Target lipoprotein: MNLGHLKIAFSLFAVALLSGCVTPPTVDYSAFKESKPRSILVLPPVNESPDVKATYSTFSQVTYPLAESGYYVLPVALVDETFRNNGLTNANDIQATSPAKLREIFGADAAMYITVKQYGTSYVVISSQTVVTVTAKLVDLRTGTALWTGTASASSEEGGNNSGGGLVGMLITAAVKQIINSSTDAGHPIAGIASNRLLSAGRPAGILYGPRSPKYGTD

Starting binder: DNEEESIEAVKDDLKIIFRWLAEGKKERAIDYMKDMLEIFKKSGNKKLLKKFMEFAEKLIKKYLQ

The site combines helical target residues, including Tyr56, Tyr64, Ala67, Glu68 and Val76 to Leu78, with a loop spanning Gly70 to Pro75 and the loop residue Arg212. The binder is a 65-residue minibinder with three helices. Every structure and binding outcome here comes from computation rather than experiment. Each variant modifies the reference, the best design so far, and all substitutions are in the binder.

## Variant 1

Lys25→Leu/Asp35→Asn replaces a loop lysine paired with target Glu68 and a helix 2 aspartate paired with target Arg212. The binder is predicted to hold on far more loosely than the reference. No reliable pose emerges, and the cost cannot be assigned to either lost salt bridge.

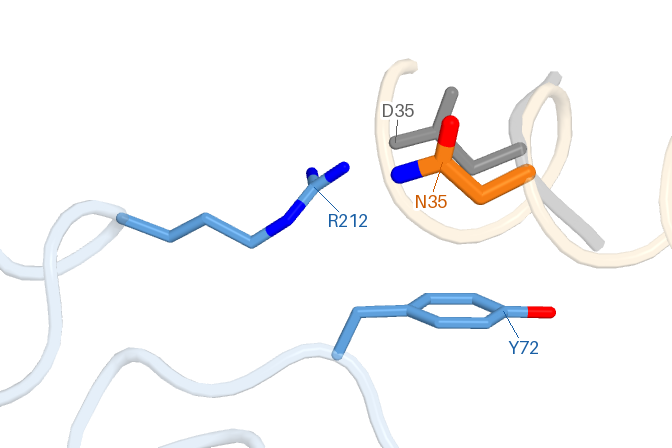
Asp35→Asn near target Tyr72 and Arg212, overlaid on the earlier pose, with the old side chain gray, the new one orange and target residues blue. The close-ups each come from a single predicted structure, whose polar contacts are dashed; a bond that most other predictions lack is treated as absent in the text.

## Variant 2

Asp13→Gln/Asp35→Val changes Asp35 along with a helix 1 residue that hydrogen-bonds to the backbone of target Val76 and Ala77. Predicted affinity stands far below that of the reference. The binder finds no convincing placement, perhaps because glutamine cannot reproduce aspartate's short-range backbone bonds.

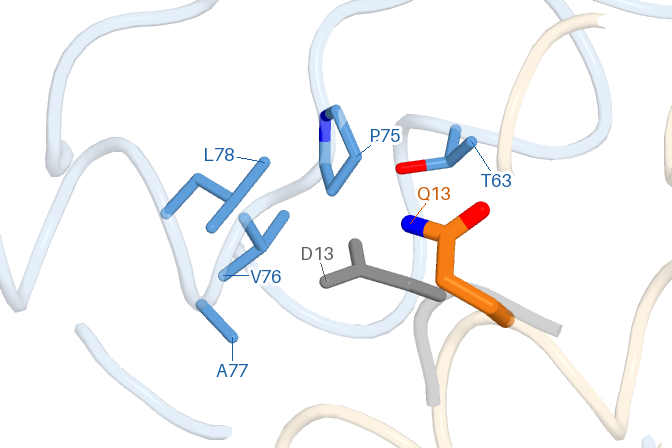
Asp13→Gln beside target Pro75, Val76 and Ala77.

## Variant 3

Ala9→Gln lengthens a helix 1 residue touching target Ala77. The model expects binding to rise, and this becomes the reference. Gln9 also reaches target Val76 and hydrogen-bonds to target Asp80, apparently using space that alanine leaves empty.

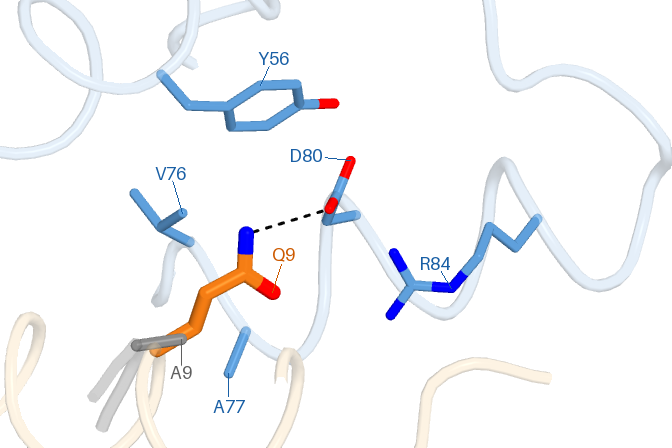
Ala9→Gln beside target Val76, Ala77 and Asp80.

## Variant 4

Lys25→Met/Tyr32→Gly removes the Glu68 salt bridge and a helix 2 ring that lies against target Ala67 and Tyr72 and bonds to the target Val73 backbone. The modelled hold is far looser than the reference's, with no dependable pose. Losing the ring is the likelier cause, though it is not isolated.

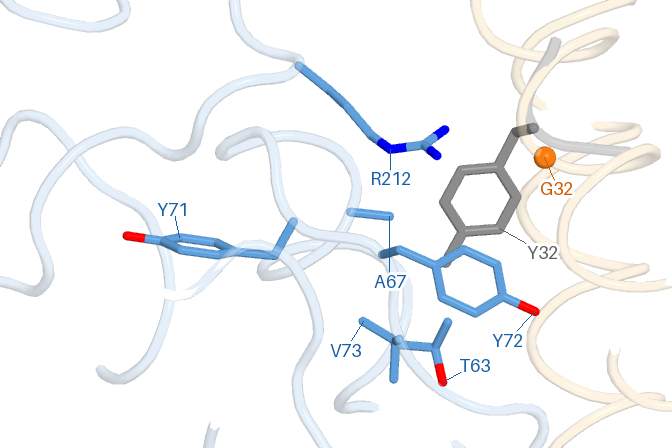
Tyr32→Gly near target Ala67, Tyr72 and Val73, overlaid on the earlier pose.

## Variant 5

Gln9→Met/Lys25→Arg/Phe40→Leu alters the partners of target Asp80 and Glu68, plus a helix 2 ring on target Pro75 and Leu78. Predicted affinity is about level with the reference, which stays. Arg25 keeps the salt bridge. Met9 trades its hydrogen bond for contact with target Tyr56 and Leu40 loses Pro75, so gains and losses may cancel.

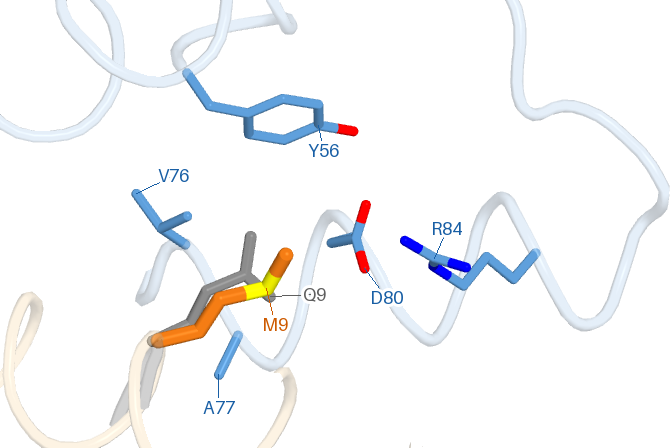
Gln9→Met among target Tyr56, Val76, Ala77 and Asp80.

## Variant 6

Glu5→Thr/Gln9→Met changes two helix 1 residues near target Asp80, one sharing its charge and one bonded to it. Binding is expected to rise, and both substitutions carry forward. Thr5 makes no lasting contact, while Met9 reaches target Tyr56 and Phe59. Relieved repulsion and added hydrophobic packing could each contribute.

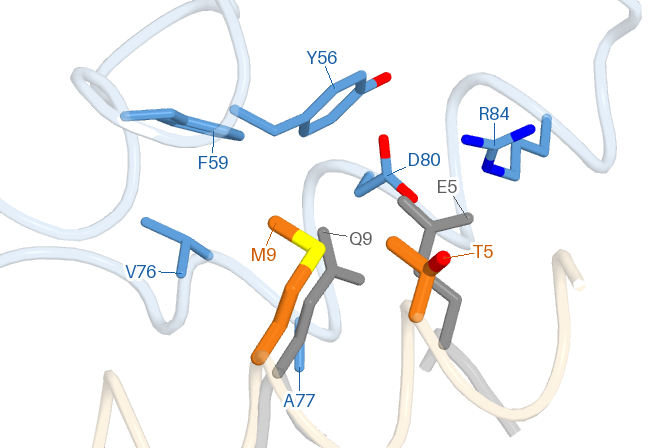
Glu5→Thr/Gln9→Met near target Tyr56, Phe59 and Asp80.

## Variant 7

Asn2→Tyr/Met9→Gln/Ile39→Asp replaces a helix 1 residue grazing target Arg84, the new methionine, and a helix 2 residue on target Tyr72 and Pro75. The binder is predicted to hold on more tightly, making this the reference. Tyr2 packs against and bonds to Arg84, Gln9 regains its Asp80 bond, and Asp39 bonds to Tyr72. These polar links may outweigh the lost packing and the loss of Lys25's salt bridge.

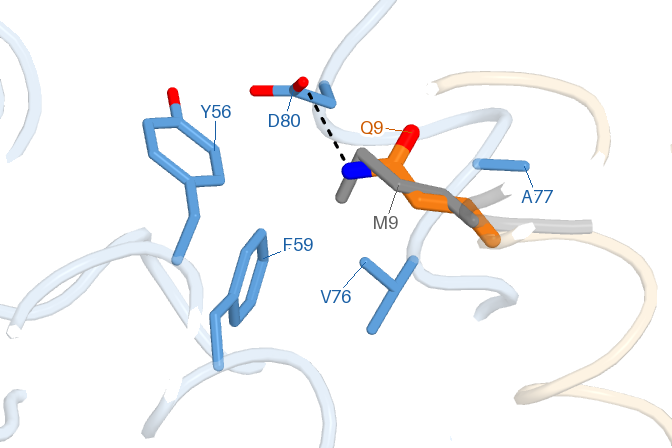
Met9→Gln among target Tyr56, Phe59, Val76, Ala77 and Asp80.

## Variant 8

Tyr32→Asp/Leu48→Ile changes the ring on the target's Tyr72 loop and a helix 3 residue touching target Glu81. Computed affinity stands far below that of the reference. Asp32 pairs with target Arg212 and Ile48 touches target Ala77, but the binder shifts, and its Trp20 and Arg28 lose their bonds to target Glu68. A salt bridge seems a poor replacement for the ring.

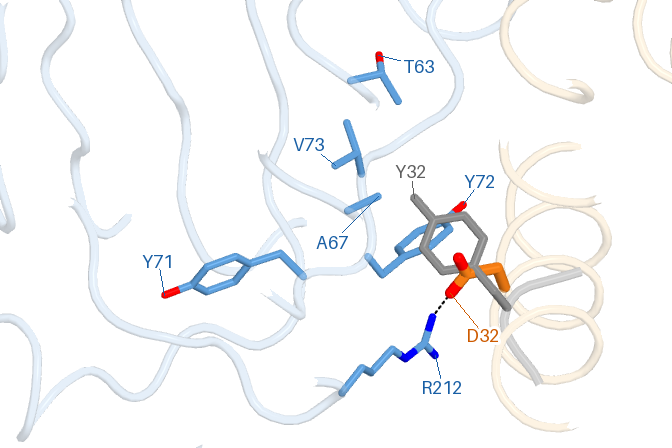
Tyr32→Asp near target Ala67, Tyr72, Val73 and Arg212.

## Variant 9

Ile16→Pro/Arg28→Val/Asp39→Tyr replaces a helix 1 residue on target Tyr64 and Ala67, a helix 2 arginine bonded to the backbone of target Ala67 and Glu68, and Tyr72's hydrogen-bond partner. The model expects binding to fall sharply. Tyr39 packs on target Leu74, Pro75 and Leu78, but the bonds made by Arg28 and Asp39 vanish. Proline probably also strains helix 1.

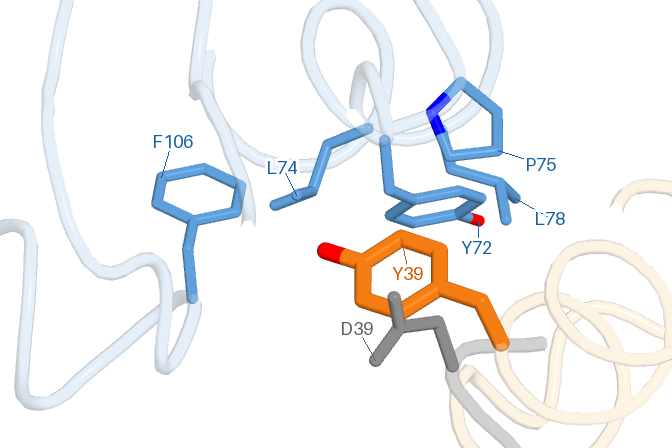
Asp39→Tyr beside target Tyr72, Leu74, Pro75 and Leu78.

## Variant 10

Val10→Pro/Asp12→Gln changes helix 1 residues that only brush target Ala77 and Ser60, respectively. The predicted hold is looser than the reference's. Pro10 packs on Ala77 and Gln12 has no stable partner. The contacts explain little, but proline may disrupt the helix.

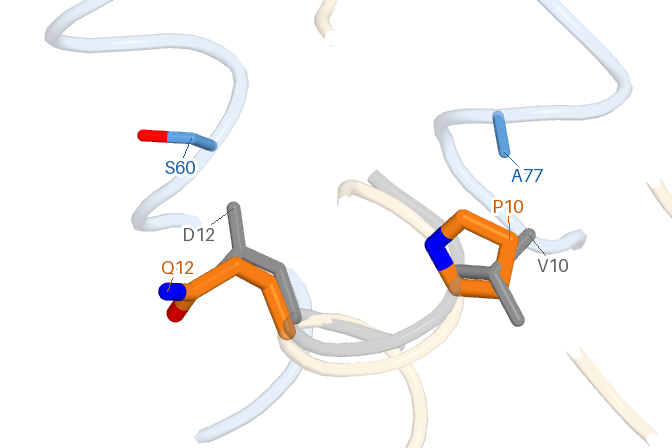
Val10→Pro/Asp12→Gln near target Ser60 and Ala77.

## Variant 11

Thr5→Trp/Ser6→Leu/Met36→Leu enlarges two helix 1 residues with little or no target contact and changes a helix 2 residue on target Tyr72. Predicted affinity stands above that of the reference, and all three are kept. Trp5 packs on target Tyr56, Phe59 and Asp80 and bonds to the Tyr56 backbone. Leu6 covers target Ala77 and Glu81, and Leu36 touches target Tyr72 and Pro75. The broader packing plausibly outweighs Asp13's lost bond to target Val76.

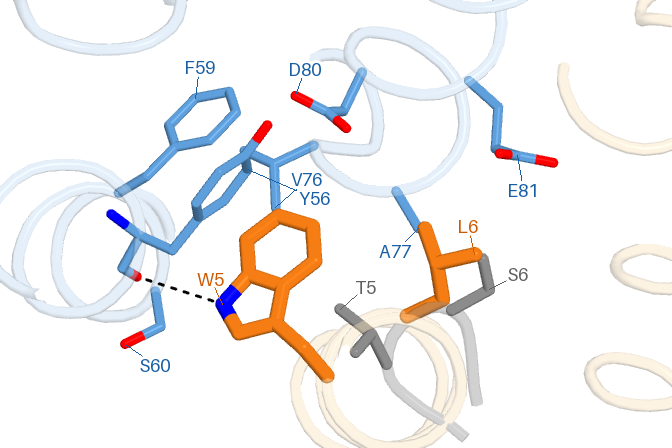
Thr5→Trp/Ser6→Leu beside target Tyr56, Phe59, Ala77 and Glu81.

## Variant 12

Phe40→Trp enlarges the ring on target Pro75 and Leu78. Binding is expected to hold, and the reference stays. Trp40 adds target Ala77, but binder Leu48 loses Ala77 and Leu78, suggesting that contact is merely redistributed.

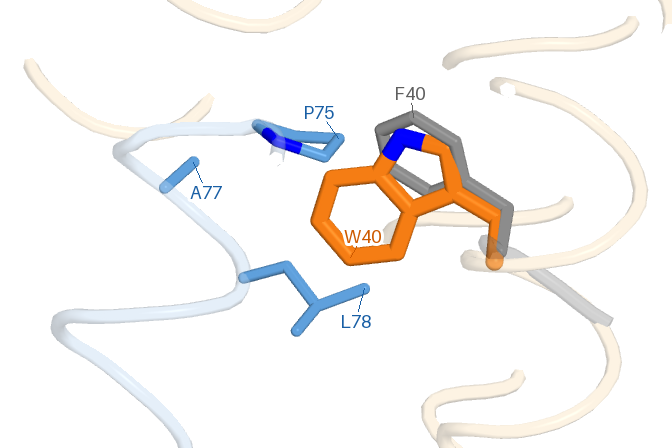
Phe40→Trp against target Pro75, Ala77 and Leu78.

## Variant 13

Arg19→Met/Lys25→Ser/Asp35→Val replaces a helix 1 residue bonded to target Tyr64, a lysine now only skimming target Glu68, and the partner of target Tyr72 and Arg212. The binder is predicted to hold on about as tightly as the reference, which remains. Met19 and Val35 still pack on their tyrosines, Ser25 has no steady contact, and binder Arg28 gains a bond to the Arg212 backbone. The lost polar contacts appear dispensable here.

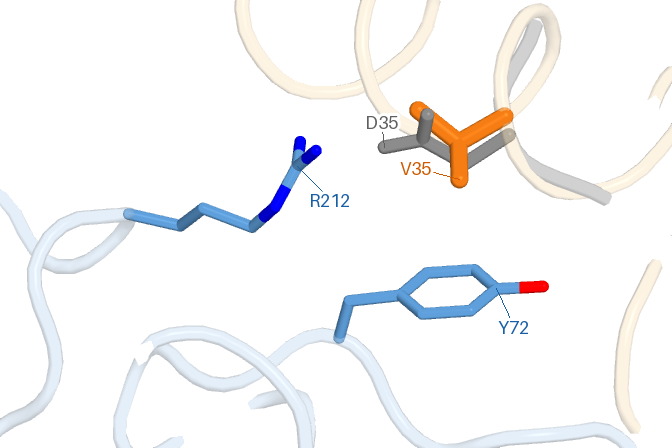
Asp35→Val beside target Tyr72 and Arg212.

## Variant 14

Asp13→Tyr/Leu36→Lys/Asp39→Glu changes a residue now grazing target Thr63 and Pro75 and two that pack on target Tyr72. Modelled affinity stands far below that of the reference. Yet Tyr13 bonds to the backbone of target Val76 and Ala77, Lys36 bonds to that of target Val73, and Glu39 keeps the Tyr72 bond. These contacts do not explain the drop, though burying lysine's charge could be costly.

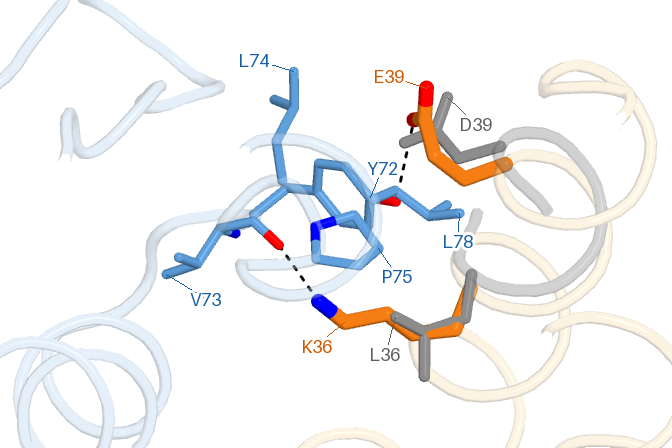
Leu36→Lys/Asp39→Glu along target Tyr72 to Pro75 and Leu78.

## Variant 15

Tyr2→Glu/Tyr32→Ile/Lys47→Met removes the ring now bonded to target Asp80, Glu81 and Arg84, the ring on the target's Tyr72 loop, and a helix 3 lysine brushing Glu81. The model expects binding to fall steeply and offers no trustworthy pose. Either missing tyrosine could be responsible, and Glu2 may repel the target's acids.

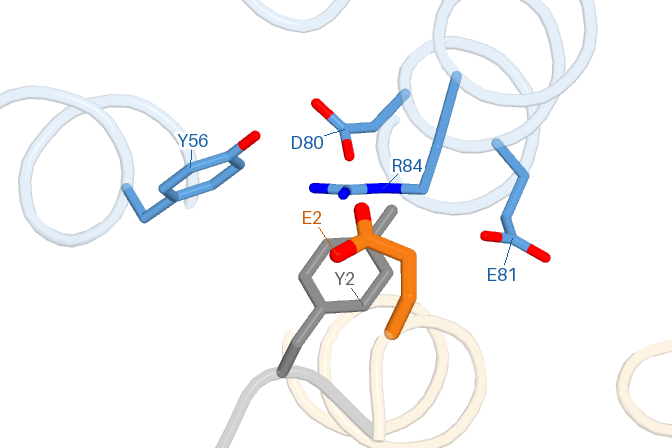
Tyr2→Glu near target Tyr56, Asp80, Glu81 and Arg84, overlaid on the earlier pose.

## Variant 16

Ile16→Arg/Asp35→Asn/Lys47→Tyr changes residues touching, respectively, target Thr63, Tyr64 and Ala67, target Tyr72 and Arg212, and, faintly, target Glu81. The predicted hold is about as tight as that of the reference, which stays. Arg16 retains Thr63 and Ala67, Asn35 retains Tyr72, and Tyr47 finds no stable partner. Binder Asp31 pairs with Arg212, possibly compensating for the lost salt bridge.

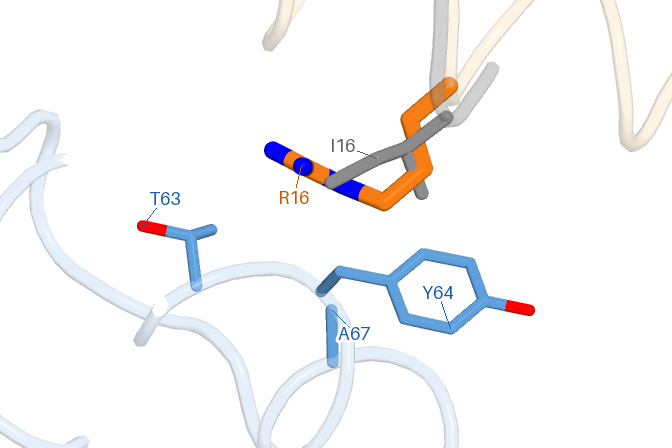
Ile16→Arg beside target Thr63, Tyr64 and Ala67.

## Variant 17

Tyr32→Val/Asp35→Phe replaces two helix 2 residues that both touch target Tyr72 and Arg212. Predicted affinity stands far below that of the reference, and no pose is credible. Position 35 has tolerated other changes, so suspicion falls mainly on losing Tyr32, although phenylalanine's bulk may contribute.

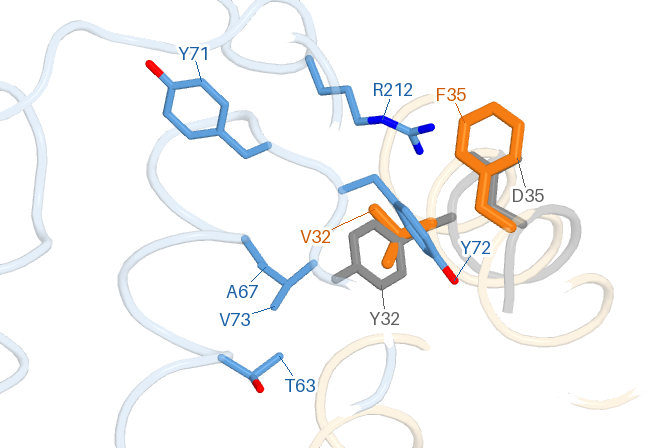
Tyr32→Val/Asp35→Phe near target Tyr72, Val73 and Arg212, overlaid on the earlier pose.

## Variant 18

Leu36→Gly strips away a side chain packed on target Tyr72 and Pro75. Binding is expected to fall sharply. Gly36 scarcely reaches Tyr72, and binder Asp35 loses its backbone hydrogen bond with that residue. Glycine probably leaves a cavity and loosens helix 2.

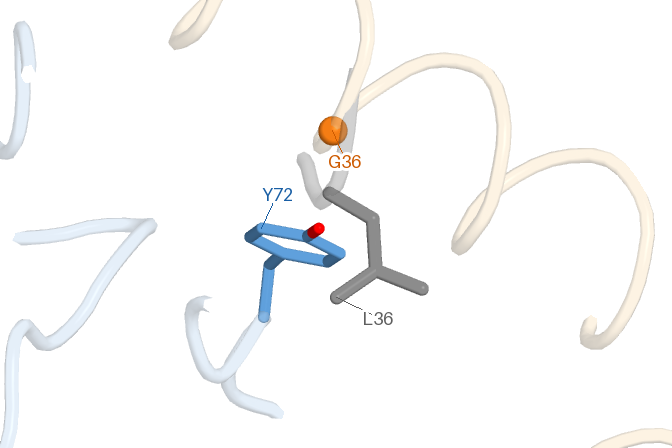
Leu36→Gly beside target Tyr72, with the old binder overlaid on the new pose.

## The best design

Variant 11 is the best overall, with a confidently modelled interface and predicted binding far stronger than the starting binder's. It carries Asn2→Tyr/Glu5→Trp/Ser6→Leu/Ala9→Gln/Met36→Leu/Ile39→Asp.

Final binder: DYEEWLIEQVKDDLKIIFRWLAEGKKERAIDYMKDLLEDFKKSGNKKLLKKFMEFAEKLIKKYLQ

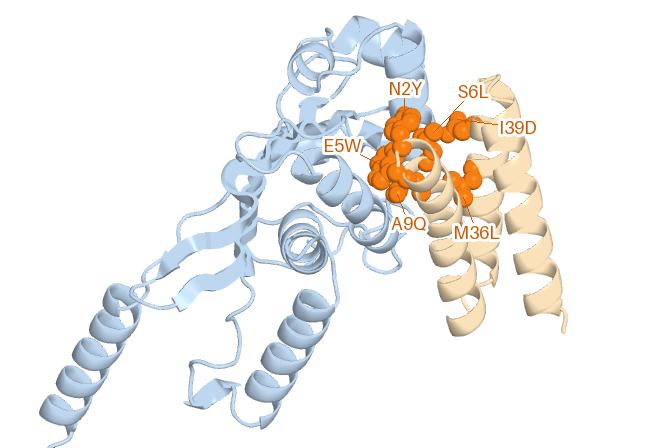
The final complex, with the target pale blue, the binder pale orange and side chains that differ from the start as orange spheres.

## What the predictions favor

On helix 1, the predictions favor large side chains against the target patch from Tyr56 and Phe59 to Ala77 and Arg84: hydrogen-bonding aromatics at positions 2 and 5, leucine at 6, and a longer residue such as glutamine at 9. Only Gln9's benefit is shown in isolation. Further along, the binder's Ile16 and Trp20 cover target Ala67, while its Trp20 and Arg28 bond to target Glu68.

On helix 2, they favor tyrosine at 32, whose ring packs on the target's Tyr72 loop and whose hydroxyl can bond to the Val73 backbone. Every variant lacking it fares far worse, though each carries other changes. Position 36 suits a substantial hydrophobic side chain, 39 an aspartate bonded to target Tyr72, and 40 a hydrophobic residue over target Leu78. Positions 19, 25, 35 and 47 look more permissive in the final design.

The predictions argue against glycine at 36, proline within helix 1, and probably lysine at 36 or an acid at 5 beside target Asp80. Extra contacts alone do not guarantee better predicted binding.